Scientist: The target is 5-formyltetrahydrofolate cyclo-ligase from the Terrabacteria group, an enzyme of folate metabolism, and the sequence may be only one domain of it. The binder is a 69-residue minibinder.
Target sequence: MMKSEIRKMMLERRNTSSKKELNRKNKSIIQEILADDRFKRAETVAIYYPMGNEVNLLTLMKDHKRFAFPKVEPDGIHFYLFDPHIKFVKSKFGVMEPPQGELVDDQIDYMLAPALAISKDLYRVGFGKGYYDQFLSKHRPRTVIGVIFDFQELDTIPFDDHDQKLDGYMKGHL
Starting binder sequence: MEFFFFDFDESQRTQGERLADALMNDDDDEFFDLFWALDDPDAFQLFLILVQEHAEERRRRRRRRRRRR

Predicted complex (target, then binder):
Amino acid sequence: MMKSEIRKMMLERRNTSSKKELNRKNKSIIQEILADDRFKRAETVAIYYPMGNEVNLLTLMKDHKRFAFPKVEPDGIHFYLFDPHIKFVKSKFGVMEPPQGELVDDQIDYMLAPALAISKDLYRVGFGKGYYDQFLSKHRPRTVIGVIFDFQELDTIPFDDHDQKLDGYMKGHL
Amino acid sequence: MEFFFFDFDESQRTQGERLADALMNDDDDEFFDLFWALDDPDAFQLFLILVQEHAEERRRRRRRRRRRR
């Protein structure tokens, strides 16, 4: 199955799931992350603003950790430390991004990466621009964890030399 | 609570404060339901400010307990 077909299928499955069902699965994913010793030890966590019905990890921010958000720039994505005194702005593509802040690309202990699908051999299908794969080729966090709903897991996906392998993924406990 | 660097209207304060309250009360269902409806960058900004303030207070308490042990 081609990556584009996987994206279409998984977007449709998320869109047809009820908000109540997605919320239940989301809570299970949060609990799985909180139980991970690598998360517990992490000082700097890369997180993301959930778009649409993506897994919403923002409740993790009540922890005292340093959280960083991605911003799309001409040379790829970069991660900026959250600062409450710097306004997030909605980009041309509707993504909430920090305008500027402390760059932490090389200081990430634990990355939570969004995905449309993750294979059991630890490759992810993103939204088609390859931003996370490009970032990971230049800046490898200590731990890189993909985050999906359970129905987004696949046995295998097509990948090439530019695709970056995750260290693991969280899908919740059914 | 108000932050002097940002001027929030009543709708933004209501949305941001409700999200923060849901988070602080561990009401994940309420938090997610409120977030599904969120479409205001300034309300989101207020939420983030309130979350950071809560996280800093917990960090201060943890440091004080460690020194006393």
């Amino acid at each position: 199955m081609m990556k584009s077909e996987i994206r279409k299928m998984m977007l449709e499955r998320r869109n047809t799931s009820s908000k109540k069902e997605l919320n239940r699965k989301n809570k299970s994913i949060i609990q799985e992350i909180l139980a991970d010793d690598r998360f517990k030890r992490a000082e700097t966590v890369a997180i993301y603003y959930p778009m649409g019905n993506e897994v919403n990890l923002l409740t993790l921010m009540k922890d005292h950790k340093r959280f960083a958000f991605p911003k799309v720039e001409p040379d790829g994505i970069h991660f900026y430390l959250f600062d409450p005194h710097i306004k997030f702005v909605k980009s041309k593509f509707g993504v909430m991004e920090p305008p500027q802040g402390e760059l932490v690309d090389d200081q990430i202990d634990y990355m939570l990466a969004p995905a449309l699908a993750i294979s059991k051999d630890l490759y992810r299908v993103g939204f088609g621009k390859g931003y996370y794969d490009q970032f990971l080729s230049k800046h490898r966090p200590r731990t890189v964890i993909g985050v999906i709903f359970d129905f987004q897991e696949l046995d295998t996906i097509p990948f090439d030399d530019h695709d970056q392998k995750l260290d693991g993924y969280m899908k919740g406990h059914l | 609570m108000e932050f002097f660097f940002f001027d929030f209207d009543e709708s933004q304060r209501t949305q941001g404060e409700r999200l923060a309250d849901a988070l602080m009360n561990d009401d994940d269902d309420e938090f997610f339901d409120l977030f599904w409806a969120l479409d205001d960058p300034d309300a989101f900004q207020l939420f983030l400010i309130l979350v950071q303030e809560h996280a800093e207070e917990r960090r201060r308490r943890r440091r004080r307990r460690r020194r006393r042990r």
What does the site look like?

Colleague: It mixes helices, strands and loops. Leu58, Phe69, Phe88 and Met96 offer greasy surface, Lys27, Lys62, Lys87 and Lys90 bring positive charge, and the loop from Pro84 to Phe88 has backbone groups that can hydrogen-bond. Every structure and binding effect we discuss is a computed prediction, not a measurement. The starting design, our first reference, has no placement on the target that the predictions trust.

Scientist: The first variant carries Leu23Val in the binder's helix 1, with Asp29Glu and Phe32Leu in helix 2. Do these changes make it a weaker binder?

Colleague: Not weaker; far stronger, by prediction, so it becomes the reference. There are no trusted earlier contacts to compare. In the new model, Val23 rests on the target's Thr59 and Lys62, Leu32 sits against Asn23, Asn26 and Asn56, and Glu29 only just reaches Asn23. My inference is that compact nonpolar side chains suit this mixed surface, but the three changes arrive together and can't be ranked.

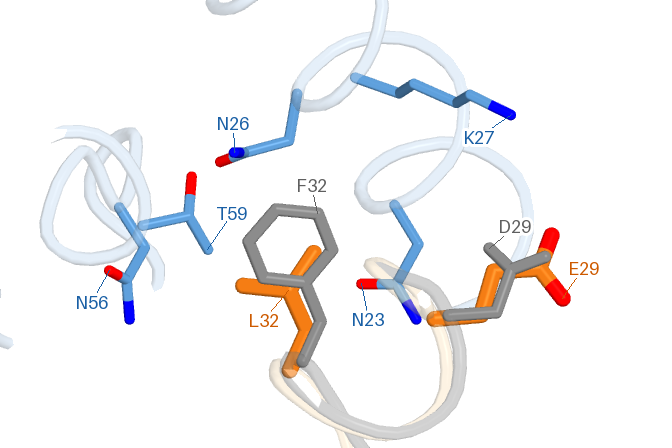
Close-up of Phe32Leu and Asp29Glu, with the old side chains gray, the new ones orange and target residues including Asn23, Asn26 and Asn56 blue. Throughout, dashed lines are the polar contacts of just the one model drawn; the text goes by what most predictions agree on, which may be fewer bonds.

Scientist: Next, Phe44Val and Gln45Tyr, neighbors in helix 3. What is the expected outcome relative to the reference?

Colleague: Likely impaired, so the reference stays. Phe44 covers the target's Tyr49, Leu58, Phe88 and Met96, while Val44 merely grazes Leu58. The Gln45 side chain hydrogen-bonds to the backbone of Pro84, Ile86 and Phe88; Tyr45 lies on Phe88 and Met96 instead. The whole binder shifts, and Phe5 and Phe6 both leave His85. Valine is probably too small to replace the phenylalanine, though the pair can't be separated.

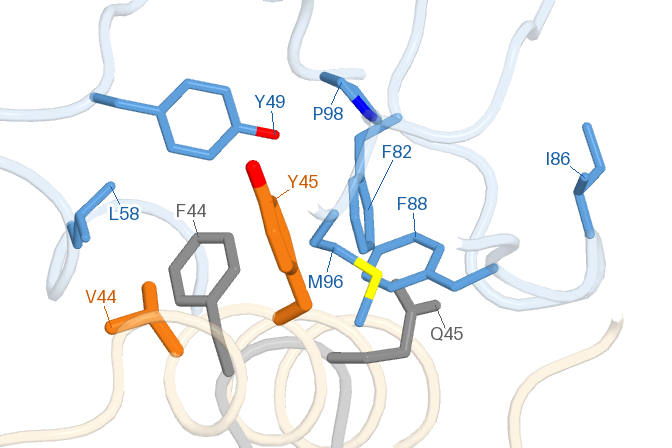
Close-up of Gln45Tyr and Phe44Val, with target residues including Tyr49, Leu58, Phe88 and Met96.

Scientist: Asp26Gln, in the loop before helix 2, comes with Phe47Leu in helix 3. Is this variant a poorer binder than the reference?

Colleague: Yes, a much poorer one, as predicted, and it is set aside. In the reference, Asp26 forms a salt bridge with the target's Lys62, and Phe47 lies on Leu58. The variant has no reliable placement, so its new contacts can't be read. Glutamine has no charge to offer Lys62, which may contribute, but the leucine could matter as much.

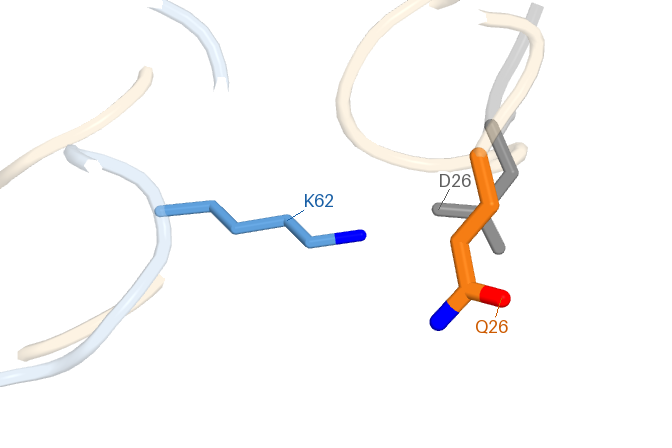
Close-up of Asp26Gln, with Lys62 of the target.

Scientist: Say we put Pro41Val, Ile49Met and Arg59Asn into helix 3. Gain, loss, or no real change?

Colleague: No real change is predicted, and the reference stays. Val41 keeps Pro41's contact with the target's Met96 and adds Phe88 and Val89. Met49 stays on Pro84, as Ile49 does, and Asn59 stays on His64, as Arg59 does. Gln45 loses its bond to the backbone of Pro84, and Gln52 loses its contacts with Met61. Presumably the kept and added contacts roughly offset those losses.

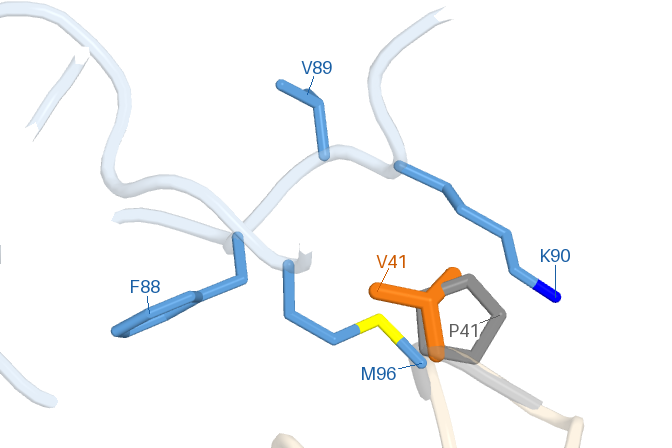
Close-up of Pro41Val, with target residues Phe88, Val89, Lys90 and Met96.

Scientist: Now Phe6Glu in the N-terminal loop, Trp36His in helix 2 and Gln45Asp in helix 3. Does this make a weaker binder?

Colleague: Yes, far weaker in the predictions, and it isn't kept. In the reference, Phe6 covers the target's His85, Ile86 and Lys87, Trp36 rests on Pro50, Met51 and Asn53, and Gln45 bonds to the loop backbone. The variant loses any dependable placement. Putting a charged glutamate where a greasy phenylalanine meets Ile86 is a plausible cause, but three changes share the blame.

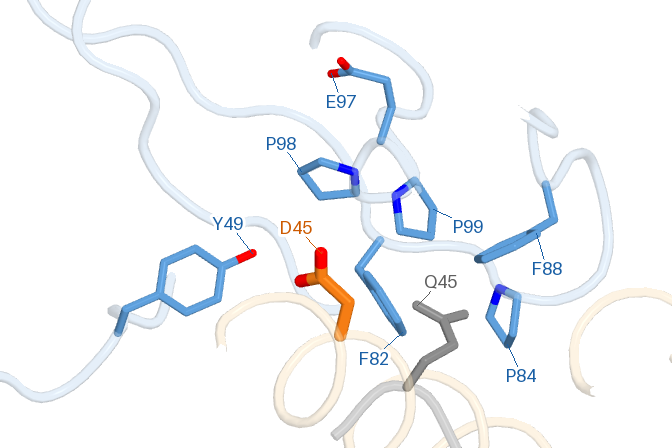
Close-up of Gln45Asp, with target residues including Pro84, Phe88 and Pro98.

Scientist: Phe3Arg in the N-terminal loop, with Asp28Glu at the start of helix 2. What do the predictions expect?

Colleague: Likely improved, so this variant becomes the reference. Residue 3 has no steady contact with the target before or after. Asp28 only brushes Lys27 and Thr59, whereas Glu28 hydrogen-bonds to Asn26 and lies along Lys27. Gln52 also gains a bond to the backbone of Asp63. The longer acid probably reaches this lysine-bearing helix better, though Arg3 isn't tested separately.

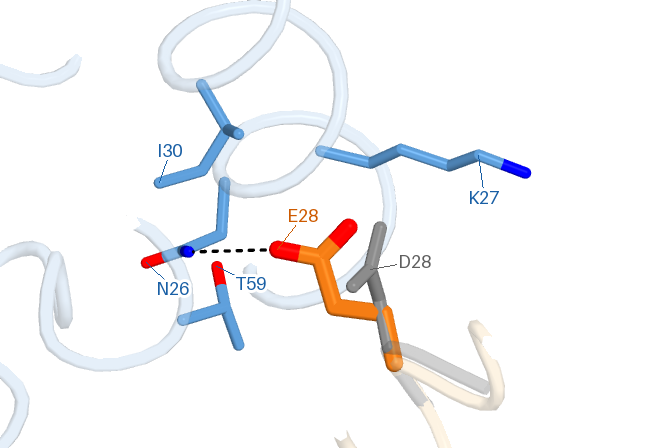
Close-up of Asp28Glu, with target residues Asn26, Lys27, Ile30 and Thr59.

Scientist: Phe47Leu returns, this time with Ala55Glu, further along helix 3. Is it a poorer binder than the reference?

Colleague: Yes, much poorer by prediction, so the reference holds. Phe47 lies on the target's Leu58, and Ala55 fits against Lys62, Asp63 and His64. With both changed, no trustworthy placement remains. Glutamate is much bulkier than alanine and may not fit so close to the target, but Phe47Leu could also be responsible.

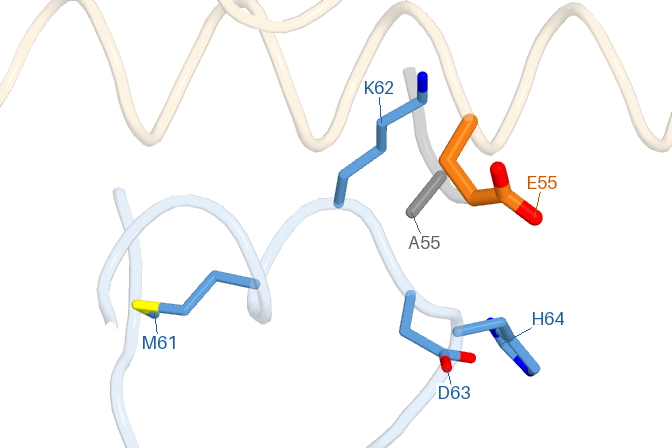
Close-up of Ala55Glu, with target residues Met61, Lys62, Asp63 and His64.

Scientist: Trp36Ala, alone, in helix 2. Gain, loss, or no real change?

Colleague: A gain is predicted, and the variant becomes the reference. Trp36 rests on the target's Asn53, while Ala36 just grazes Lys19. Asp42 also loses its packing against Lys87. On contacts alone this looks like a step down, so they don't explain the gain. What the result does suggest is that the large aromatic ring isn't needed here.

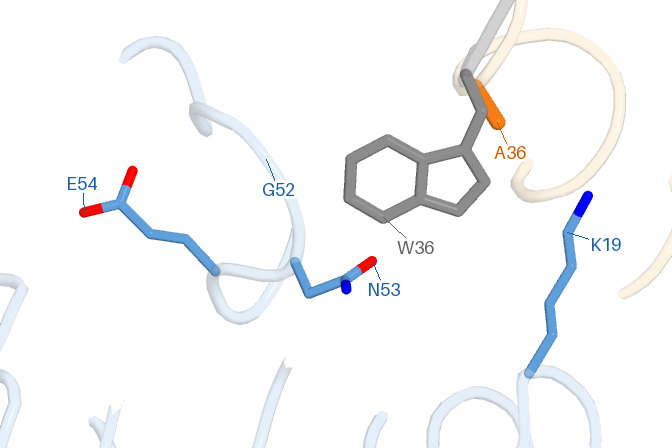
Close-up of Trp36Ala, with target residues Lys19, Gly52, Asn53 and Glu54.

Scientist: Three changes around the start of helix 3: Asp40Phe, Asp42Tyr and Phe44Ser. Is the result a weaker binder?

Colleague: Yes, far weaker as modelled, and it is dropped. In the reference, Asp42 forms a salt bridge with the target's Lys87, Phe44 covers Tyr49, Leu58, Phe69, Phe88 and Met96, and Asp40 lightly touches Met96. None of this survives in a credible placement. Serine is small and polar, a poor stand-in for phenylalanine on greasy surface, but losing Asp42's charge may hurt too.

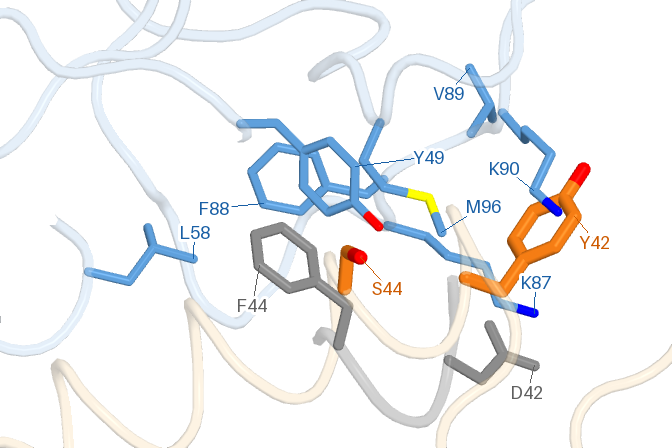
Close-up of Phe44Ser and Asp42Tyr, with the variant laid onto the earlier design's pose and target residues including Leu58, Lys87, Phe88 and Met96.

Scientist: Phe4Glu and Phe6Glu, both in the N-terminal loop. What is the expected outcome?

Colleague: Likely impaired, and by a large margin, so the reference stays. Phe4 has no steady contact to lose, and Glu4 just grazes the target's His85. Phe6, however, covers His85, Ile86 and Lys87, and Glu6 holds none of them. Gln45 picks up Lys87, which doesn't rescue the prediction. A charged side chain is likely a poor substitute for a greasy one here, even near a lysine.

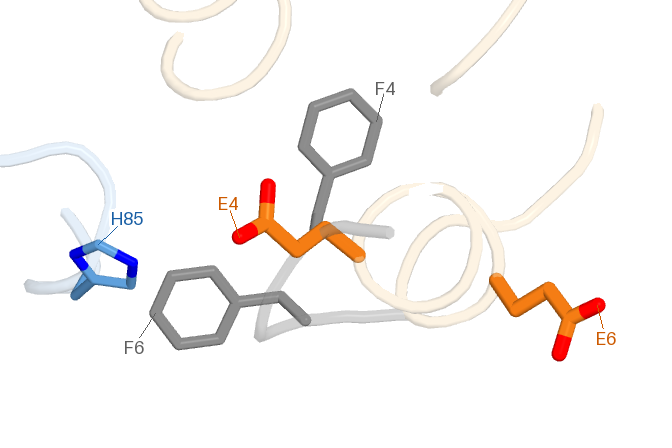
Close-up of Phe6Glu and Phe4Glu, with the old binder laid onto the new pose and His85 of the target.

Scientist: Ile49Leu and Ala55Leu, both in helix 3. Is this variant a poorer binder?

Colleague: Yes, a much poorer one by prediction, and it isn't carried forward. Leu49 stays on the target's Pro84, just as Ile49 does. Leu55 keeps Lys62 but loses His64. Elsewhere, Phe31 leaves Asn56, Phe44 leaves Phe69 and Phe47 leaves Leu58. The extra bulk at 55 may disturb the fit, but this pair alone can't prove it.

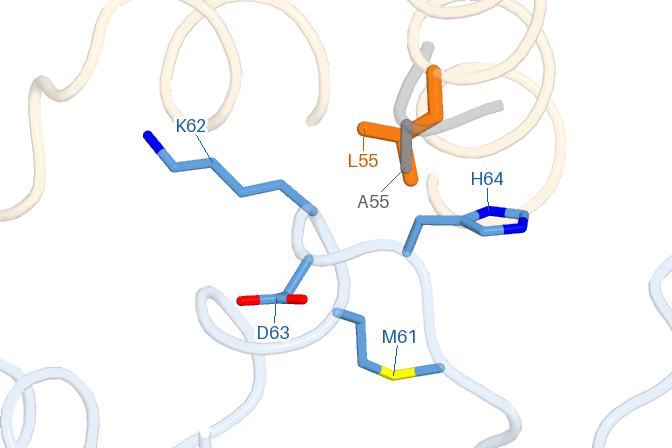
Close-up of Ala55Leu, made together with Ile49Leu, with target residues Met61, Lys62, Asp63 and His64.

Scientist: Then take Ala55Leu by itself. Gain, loss, or no real change?

Colleague: A large loss is predicted, so the reference stands. Again Leu55 keeps the target's Lys62 and loses His64. Phe6 comes away from His85 and Ile86, and Phe31 from Asn56, while Gln45 gains Lys87. This isolates the change: leucine at 55 is enough for a large predicted loss without any help from position 49. Its size is the likely problem.

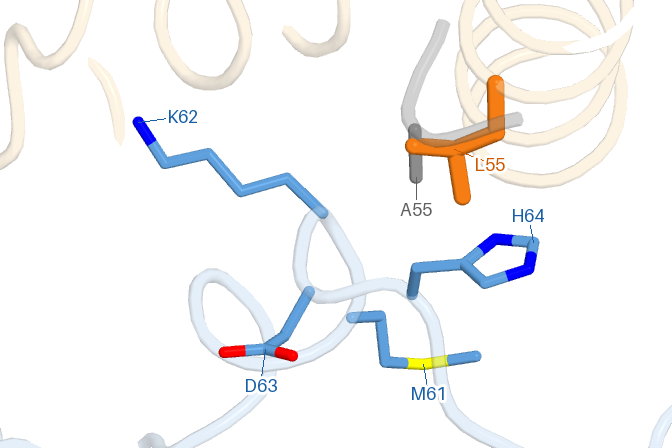
Close-up of Ala55Leu as a single change, with target residues Met61, Lys62, Asp63 and His64.

Scientist: Phe5Tyr in the N-terminal loop, with Gln45Arg in helix 3. Does that weaken the binder?

Colleague: Yes, it is predicted to be weaker, and the reference is kept. Phe5 rests on the target's His85, but Tyr5 has no steady contact. Arg45 keeps a side-chain bond to the backbone of Pro84, loses those to Ile86 and Phe88, and lies against Lys87. Phe4 moves onto Pro84 and His85, while Phe6 leaves His85 and Ile86. Two positive side chains, Arg45 and Lys87, make uneasy neighbors, though Phe5Tyr may share the blame.

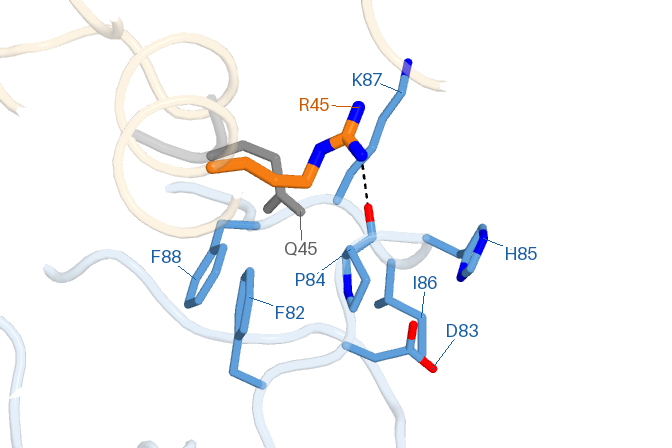
Close-up of Gln45Arg, with target residues including Pro84, Ile86, Lys87 and Phe88.

Scientist: Asp26Ser and Asp40Asn, both in loops, plus Phe44Leu in helix 3. What is expected against the reference?

Colleague: Likely impaired, and heavily, so nothing is carried forward. Ser26 hydrogen-bonds to the target's Lys62 where Asp26 has a salt bridge. Asn40 loses a light touch on Met96. Leu44 keeps Tyr49 but gives up Leu58, Phe69, Phe88 and Met96. Asp39 also loses its backbone hydrogen bond to Lys90. Leucine is greasy but smaller than phenylalanine and not aromatic, which probably matters, although the three changes aren't separated.

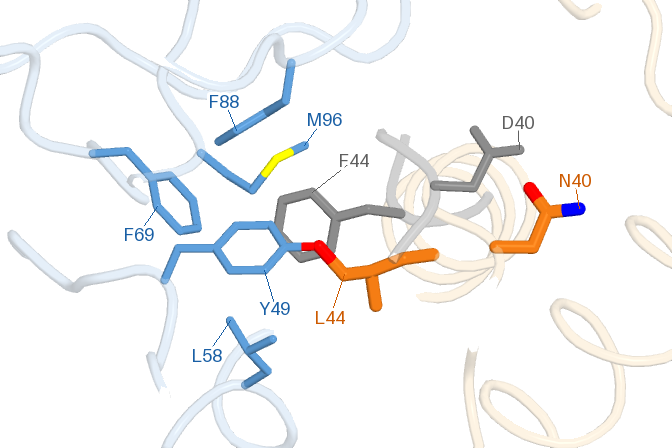
Close-up of Phe44Leu and Asp40Asn, with target residues Tyr49, Leu58, Phe69, Phe88 and Met96.

Scientist: Met24Phe, in helix 1. Is it a poorer binder than the reference?

Colleague: No, an equivalent one by prediction, so the reference stays. Neither Met24 nor Phe24 has a steady contact with the target. Phe31 loses Asn56, with no clear effect on the outcome. A side chain that doesn't meet the target plausibly has little direct influence.

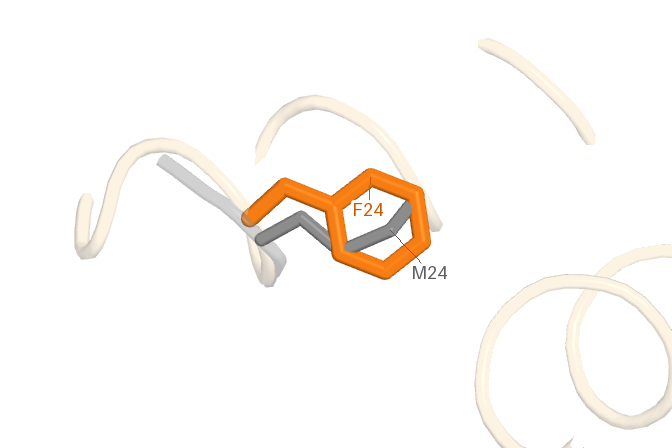
Close-up of Met24Phe, where no target residue is close enough to be drawn.

Scientist: And Arg58Glu, near the end of helix 3. Gain, loss, or no real change?

Colleague: No real change is predicted, and the reference is kept. Arg58 only skims the target's Lys62 and Asp63, and Glu58 has no steady contact. Even a reversal of charge seems to matter little where the side chain is so loosely engaged.

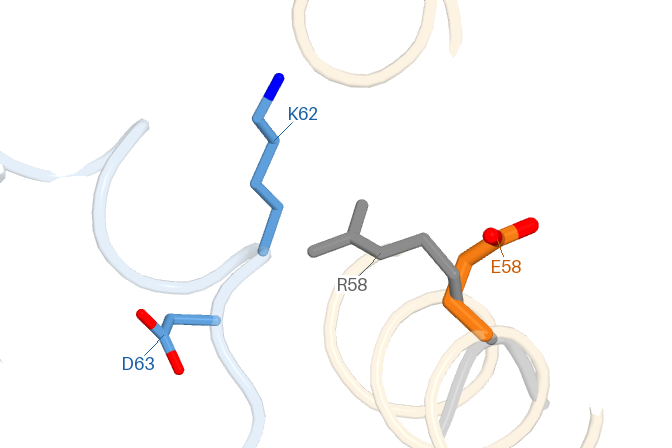
Close-up of Arg58Glu, with target residues Lys62 and Asp63.

Scientist: Which design finishes as the best?

Colleague: The Trp36Ala variant, which also carries Leu23Val, Asp29Glu, Phe32Leu, Phe3Arg and Asp28Glu. It is predicted to be far better than the start, with a confidently modelled interface. Whether it really binds is unknown.
Final binder sequence: MERFFFDFDESQRTQGERLADAVMNDDEEEFLDLFAALDDPDAFQLFLILVQEHAEERRRRRRRRRRRR

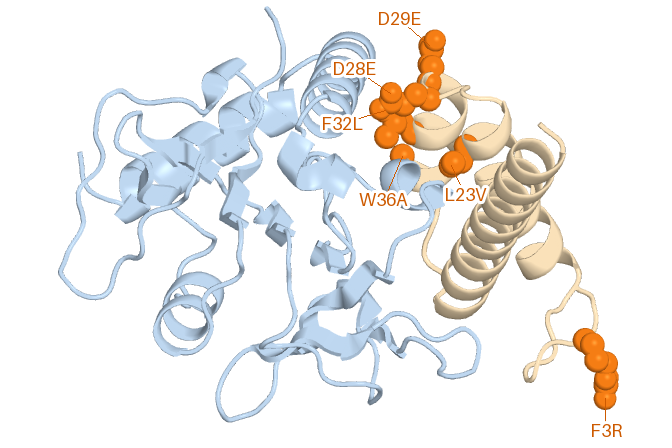
The whole final complex, with the target pale blue, the binder pale orange and the side chains that differ from the start shown as orange spheres.

Scientist: So what does this target want from a binder?

Colleague: The predictions favor a large aromatic at 44, over the greasy patch of Leu58, Phe69, Phe88 and Met96; valine, serine and leucine all accompany losses there. They favor phenylalanine at 6, against His85 and Ile86, rather than glutamate, and probably at 47, on Leu58. At 45 they favor glutamine, whose side chain bonds to the loop backbone; tyrosine, aspartate and arginine all come with losses. Those variants carry other changes too, so each lesson keeps some doubt.

Acids suit the lysines: Asp26 for Lys62, Asp42 for Lys87, Asp39 for Lys90, and Glu28 along Lys27. Of these, 39 is never varied, and the others change only in company.

The firmest warning is at 55, where alanine fits and leucine alone brings a large predicted loss. Position 36 favors alanine over tryptophan, for reasons the contacts don't show. Positions 24 and 58 tolerate the single changes tried, and 41, 49 and 59 tolerate theirs as a group. In short, keep aromatics on the greasy patch, acids by the lysines and a small residue at 55, and avoid putting charge where Phe6 sits or bulk where Ala55 does.